The target was an Imm11 family protein from Pseudomonas, or possibly one domain of it. Its binding site was broad, combining exposed strand edges with loops rich in aromatic and other hydrophobic residues. The binder was an 87-residue minibinder.

Target sequence: MLSGEESGVFKEGVAVSKDIKVCFEGSKRVSASKLLSYDFFYSDGPNLISPRLYELMRAENISGVQFVDADLMIGEVSYAGYKVFSVIDKSPAFNLKESVSEPLLSYMPDGPRWFSKIVLDDEAILSSDVVRAEEESSVIVVAARVKSIFENSSVRGVQFKD

Starting binder sequence: MILEPEYDELLVRFIPESKKNGYIINLEDNEYVLAKDKDSDEPKLYPAPYQPGNIFVLKRNDGEEKIYYEAEWDEEKKELTVIRKVR

All structures and outcomes here were computed, and none was confirmed by experiment. Each variant was made from the best design so far, called the reference, and compared with it.

## Variant 1: Y32W+V86E

With Y32W+V86E on the binder, predicted affinity decreased relative to the reference. Binder Y32 had rested against target G45 and P46, and binder V86 against target L104 and L105. The variant could not be placed reliably, so its contacts were unknown. A larger ring may have crowded the first patch, or a carboxylate may have suited the leucines poorly, but neither swap could be blamed alone. Both were dropped.

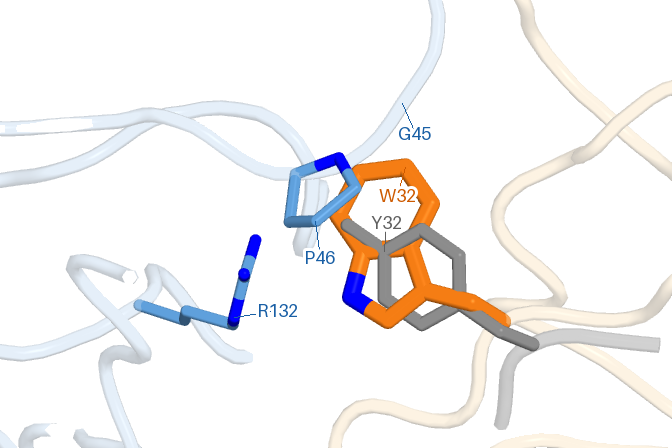
Y32W near target G45, P46 and R132, with the old side chain gray, the new one orange and target residues blue. In every panel, a dashed line is a polar contact in that particular model; the description keeps to bonds found in a majority of the models.

## Variant 2: Y7F

With Y7F made, recognition of the target was predicted to continue essentially unaltered. Y7, in a binder loop, had touched target Y38 and G157 and hydrogen bonded to the backbone of target F40 and Y42. Phenylalanine, lacking the hydroxyl, kept only the Y38 contact, which suggested that the hydroxyl added little net benefit. The reference retained Y7.

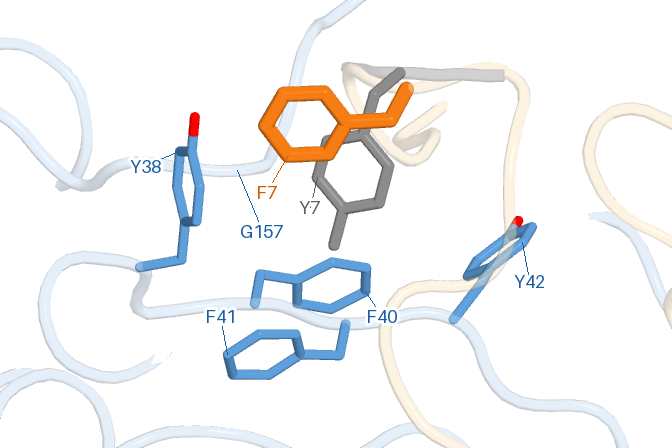
Y7F with target Y38, F40, F41, Y42 and G157.

## Variant 3: E31Y

E31Y gave a far better predicted binder. On the binder's fourth strand, E31 had only grazed target S7 and F10, whereas the tyrosine settled against F10. An aromatic ring can cover a phenylalanine without the cost of stripping water from a charge, a plausible source of the gain. Binder K66 lost its contact with target S138. E31Y was carried forward in the new reference.

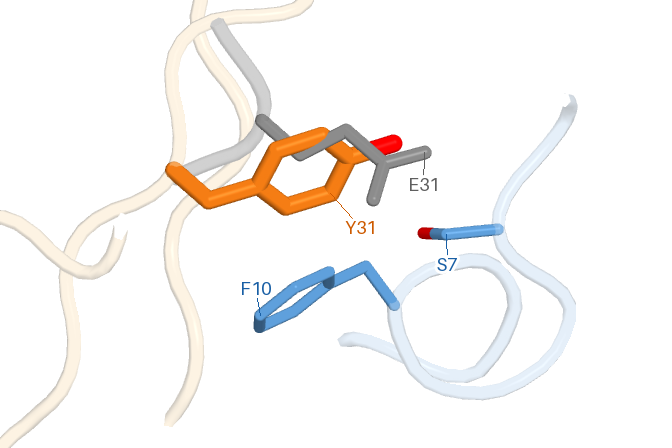
E31Y beside target S7 and F10.

## Variant 4: L45K

Relative to the reference, L45K seemed to strongly disfavor the modelled complex. L45, on the binder's fifth strand, had lain against target D44. Lysine kept that contact and added a salt bridge, but the pose shifted. Binder E17, I24 and L27 parted from target I20, F10 and P46, respectively, while binder E4 gained a salt bridge to target K161 and binder F14 met target G45. The new charge pairs apparently could not repay the disturbed packing, and L45 stayed.

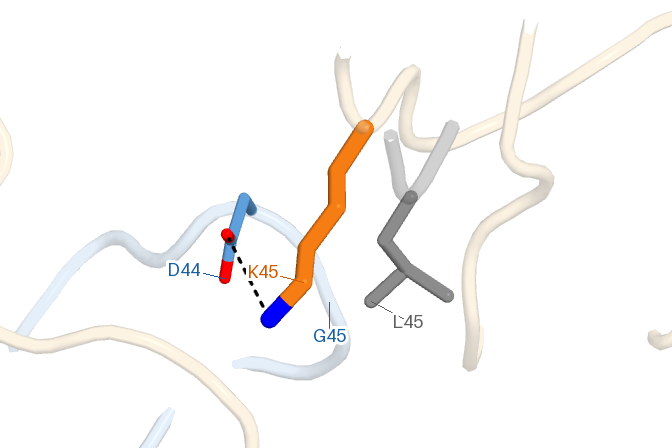
L45K beside target D44 and G45.

## Variant 5: M1Q+P5F

Variant M1Q+P5F had lower predicted affinity than the reference. Both swaps lay on the binder's first strand. Q1 preserved the backbone bond to target V142 and the packing against K147 and F160, and added a hydrogen bond to target D162. F5 spread from target Y42 onto F40, F41 and N47 but lost proline's backbone bond to target Q159. Proline's rigidity or methionine's hydrophobicity may have outweighed the added contacts. The swaps were not tested apart, and neither was kept.

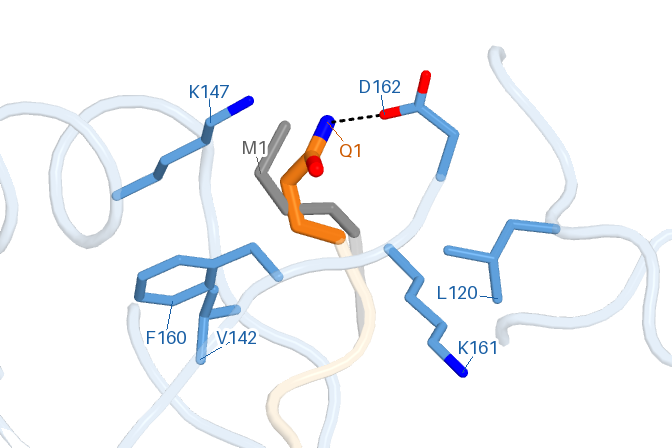
M1Q with target V142, K147, F160 and D162.

## Variant 6: Y23W+N26W

Recognition was expected to deteriorate once Y23W+N26W was made. On the binder's third strand, Y23 had leaned on target A15, while W23 only skimmed target E12 and G13. Binder N26 had scarcely reached target V16, and W26 now took over the A15 contact. The added bulk thus seemed to relocate packing more than extend it, though either swap could have caused the decline. The reference stood.

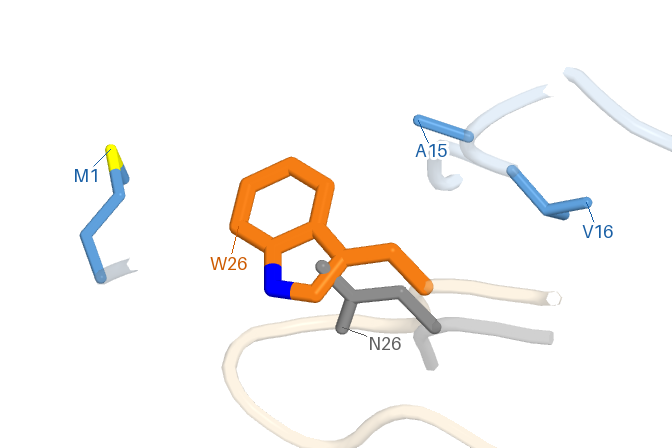
N26W near target A15 and V16.

## Variant 7: E6S

E6S brought no appreciable change in predicted binding. At this binder loop position, serine preserved the backbone pairing with target G157 and the packing against G157 and V158. It gave up glutamate's side-chain bond to G157 and touched target Q159, while binder E17 left target I20. The main chain probably did most of the work here. The reference kept E6.

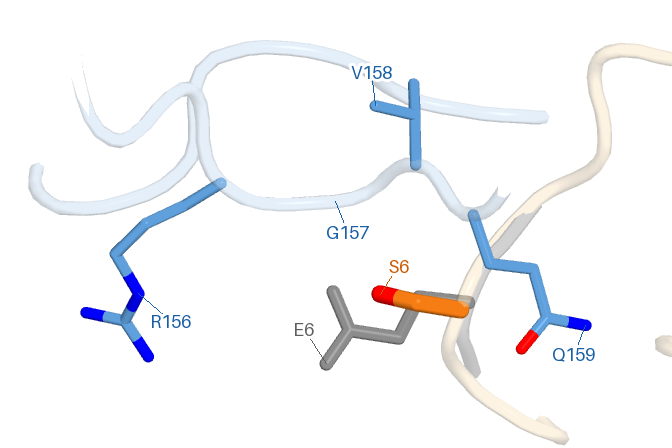
E6S alongside target G157, V158 and Q159.

## Variant 8: Y32G+P47H

Compared with the reference, Y32G+P47H appeared to disfavor complex formation in the prediction. Binder G32 made no lasting contact where tyrosine had covered target G45 and P46. On the binder's fifth strand, P47 had just brushed target D44, whereas H47 lay against target G45 and hydrogen bonded to its backbone. Histidine may have been too little compensation for the missing ring, but the effects could not be separated. Neither swap was retained.

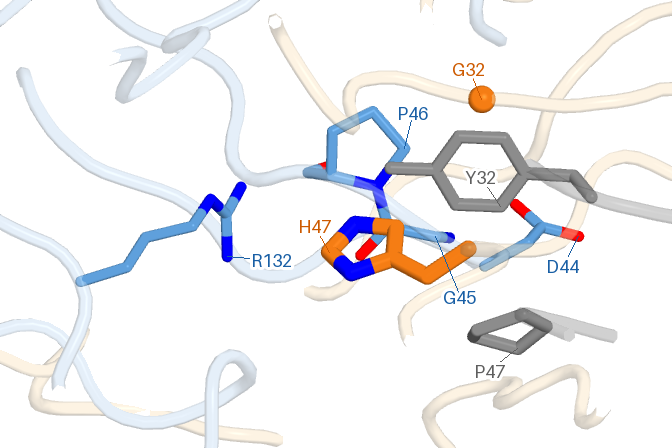
Y32G+P47H around target D44, G45 and P46.

## Variant 9: E70Y

With E70Y on the binder, computed affinity fell far below that of the reference. E70, on the binder's seventh strand, had contacted target L105 and Y107 and hydrogen bonded to Y107. A carboxylate is a good acceptor for a tyrosine hydroxyl, and losing it may have been costly. No dependable pose emerged for the variant, so that explanation remained tentative. The swap was dropped.

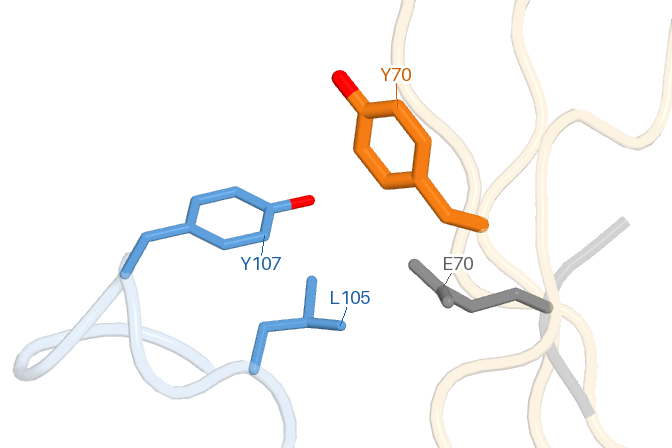
E70Y near target L105 and Y107.

## Variant 10: E70L

Making E70L was predicted to worsen recognition sharply. Leucine held no stable contact with the target, so the hydrogen bond to target Y107 disappeared, and binder F56 also lost target F10. Since an aromatic and an aliphatic replacement both fared badly, this position probably depended on glutamate's polar end despite its hydrophobic neighbors. E70 remained.

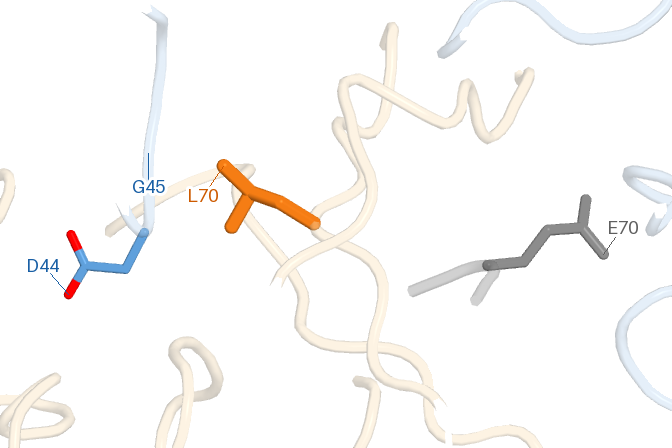
E70L with target D44 and G45, the old binder overlaid on the new pose.

## Variant 11: Y32I

Y32I made a worse binder in the prediction. Isoleucine still touched target G45 and P46, although binder E17 lost target I20. A flat ring can lie across glycine and proline more closely than a branched side chain can. A preference for tyrosine's size and shape would also fit the earlier tryptophan and glycine variants, though each carried another swap. Y32 was retained.

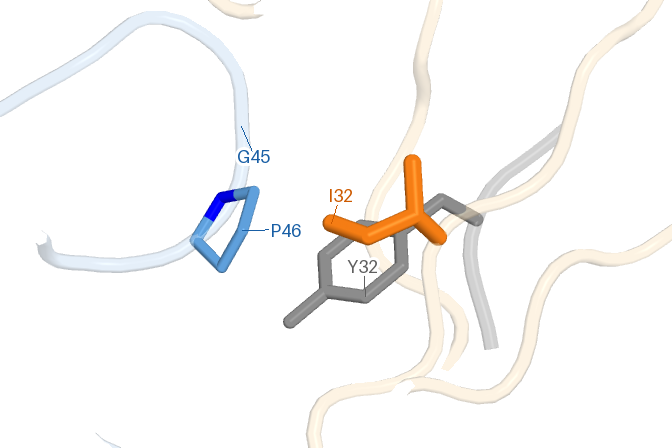
Y32I beside target G45 and P46.

## Variant 12: D62E

Relative to the reference, D62E seemed to favor formation of the modelled complex. The swap lengthened an acidic side chain on the binder's sixth strand, but neither residue engaged the target consistently, and binder L3 lost its contact with target V158. The contacts did not explain the gain. D62E joined E31Y in the reference.

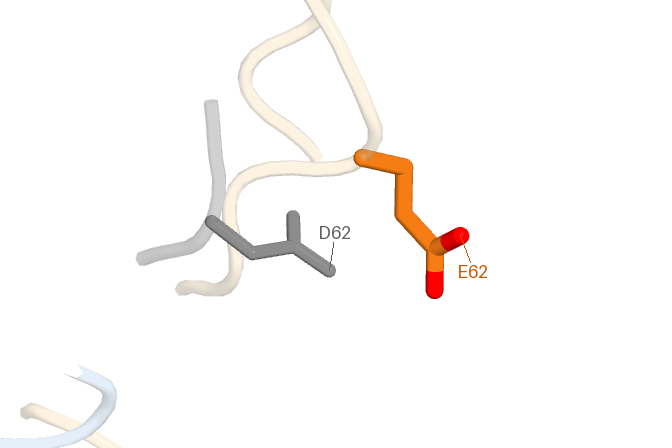
D62E with the old binder overlaid on the new pose and no target residue near enough to draw.

## Variant 13: E28D+N61R

Variant E28D+N61R raised predicted affinity above that of the reference. In a binder loop, E28 had touched target Q66 and I88. The shorter D28 left Q66, kept I88 and hydrogen bonded to target S86. On the binder's sixth strand, R61 stayed against target Y42 but lost asparagine's hydrogen bond to it. Aspartate may have placed its carboxylate better, or arginine may have suited the aromatic ring, so the credit belonged to the pair. Both were carried forward.

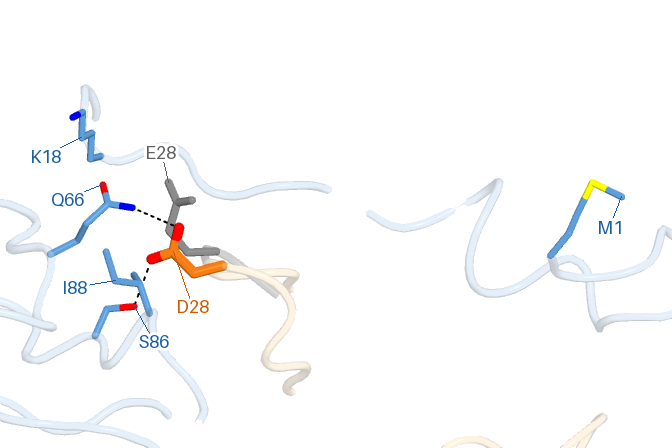
E28D with target Q66, S86 and I88.

## Variant 14: N26Y

With N26Y in place, recognition was expected to decline. In this reference, binder N26 paired through its backbone with target V14 and V16. Tyrosine lost that pairing and simply leaned on V14. Nearby, binder D28 gave up its bond to target S86 and its contact with I88 while forming a salt bridge with target R132, and binder N30 lost its bond to R132. A large ring plausibly displaced this stretch, in keeping with the poor result for Y23W+N26W. N26 stayed.

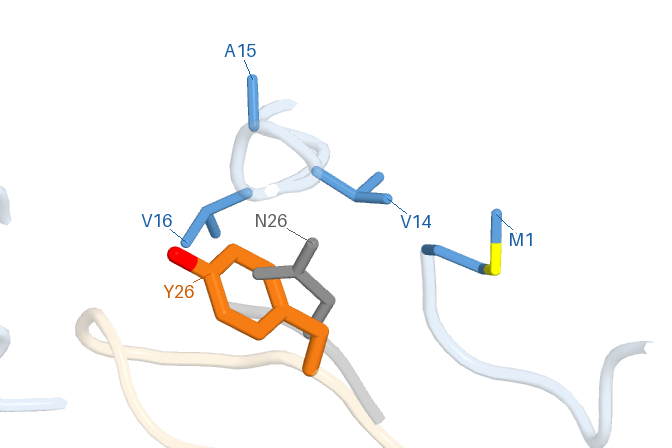
N26Y alongside target V14, A15 and V16.

## Variant 15: V57W

V57W yielded a far worse predicted binder. V57, on the binder's sixth strand, had sat against target L104, and tryptophan reached L105 and P112 as well. Binder K66 gained a hydrogen bond to target S138, but binder Y50 lost target L104. The bulky indole may have crowded a patch that neighboring side chains already filled well. The reference kept V57.

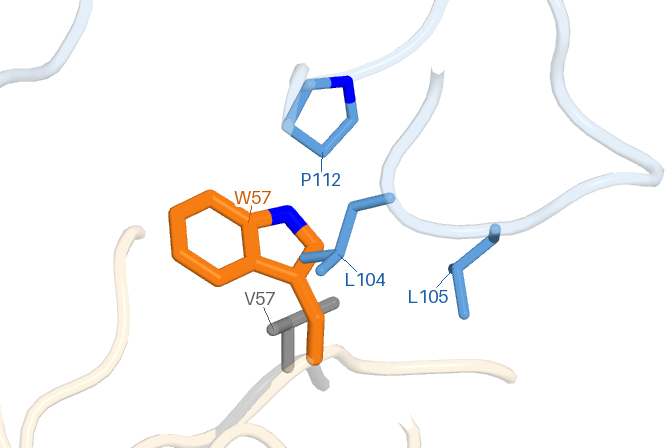
V57W among target L104, L105 and P112.

## Variant 16: I15P

Against the reference, I15P was computed to disfavor complex formation strongly. I15, just beyond the binder's second strand, had paired with the backbone of target C23 and lain along C23, F24 and E25. Proline, which has no amide hydrogen to donate, maintained none of this. Binder L3, Y7 and R13 also lost packing contacts, although binder I2 and P5 gained some. Breaking the end of the strand pairing was a likely cause, and I15 was kept.

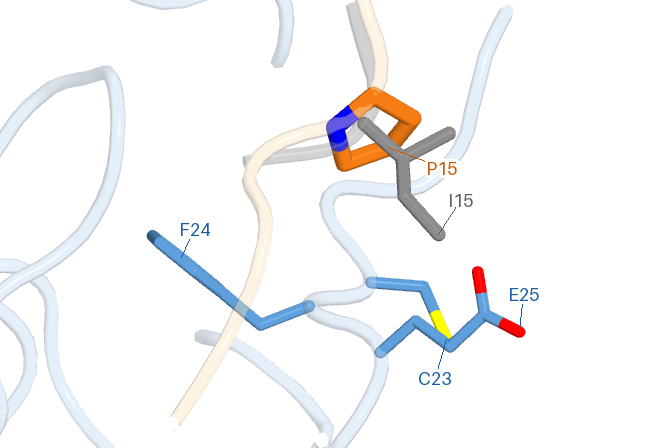
I15P beside target C23, F24 and E25.

## The resulting design

The best design overall was variant 13, carrying E28D+E31Y+N61R+D62E, and it was predicted to bind far better than the start.

Final binder sequence: MILEPEYDELLVRFIPESKKNGYIINLDDNYYVLAKDKDSDEPKLYPAPYQPGNIFVLKRREGEEKIYYEAEWDEEKKELTVIRKVR

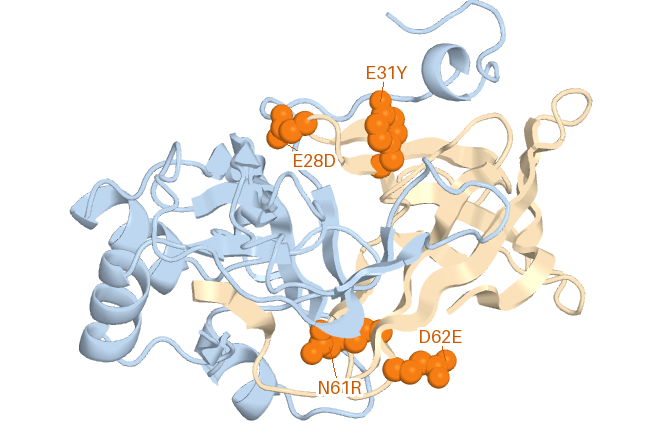
The whole final complex, with the target pale blue, the binder pale orange and side chains that differ from the start as orange spheres.

## What this target wants

The predictions favored a binder anchored by backbone pairing. Binder residues 1 to 6 ran along target I140, V142 and G157 to K161, binder residues 11 to 15 along target C23 to S27, and binder I24 and N26 along target V14 to V16. Hydrophobic side chains at binder L3, V12, F14 and I15 accompanied these bonds.

Among the binder's side chains, the predictions favored tyrosine at 31 against target F10, tyrosine at 32 over target G45 and P46, and glutamate at 70 for target Y107. Compact valine at binder position 57, uncharged leucine at 45 and small asparagine at 26 were preferred to the replacements tried. Binder D28 and R61 were favored as a pair, and E62 for no visible reason. Binder position 6 tolerated serine, and position 7 phenylalanine.

The predictions disfavored proline at binder position 15, large rings at 26 or 57, lysine at 45, and tyrosine or leucine at 70. Added contacts alone were a poor guide, since several variants gained a salt bridge or wider packing yet ranked lower, apparently because they disturbed an existing fit.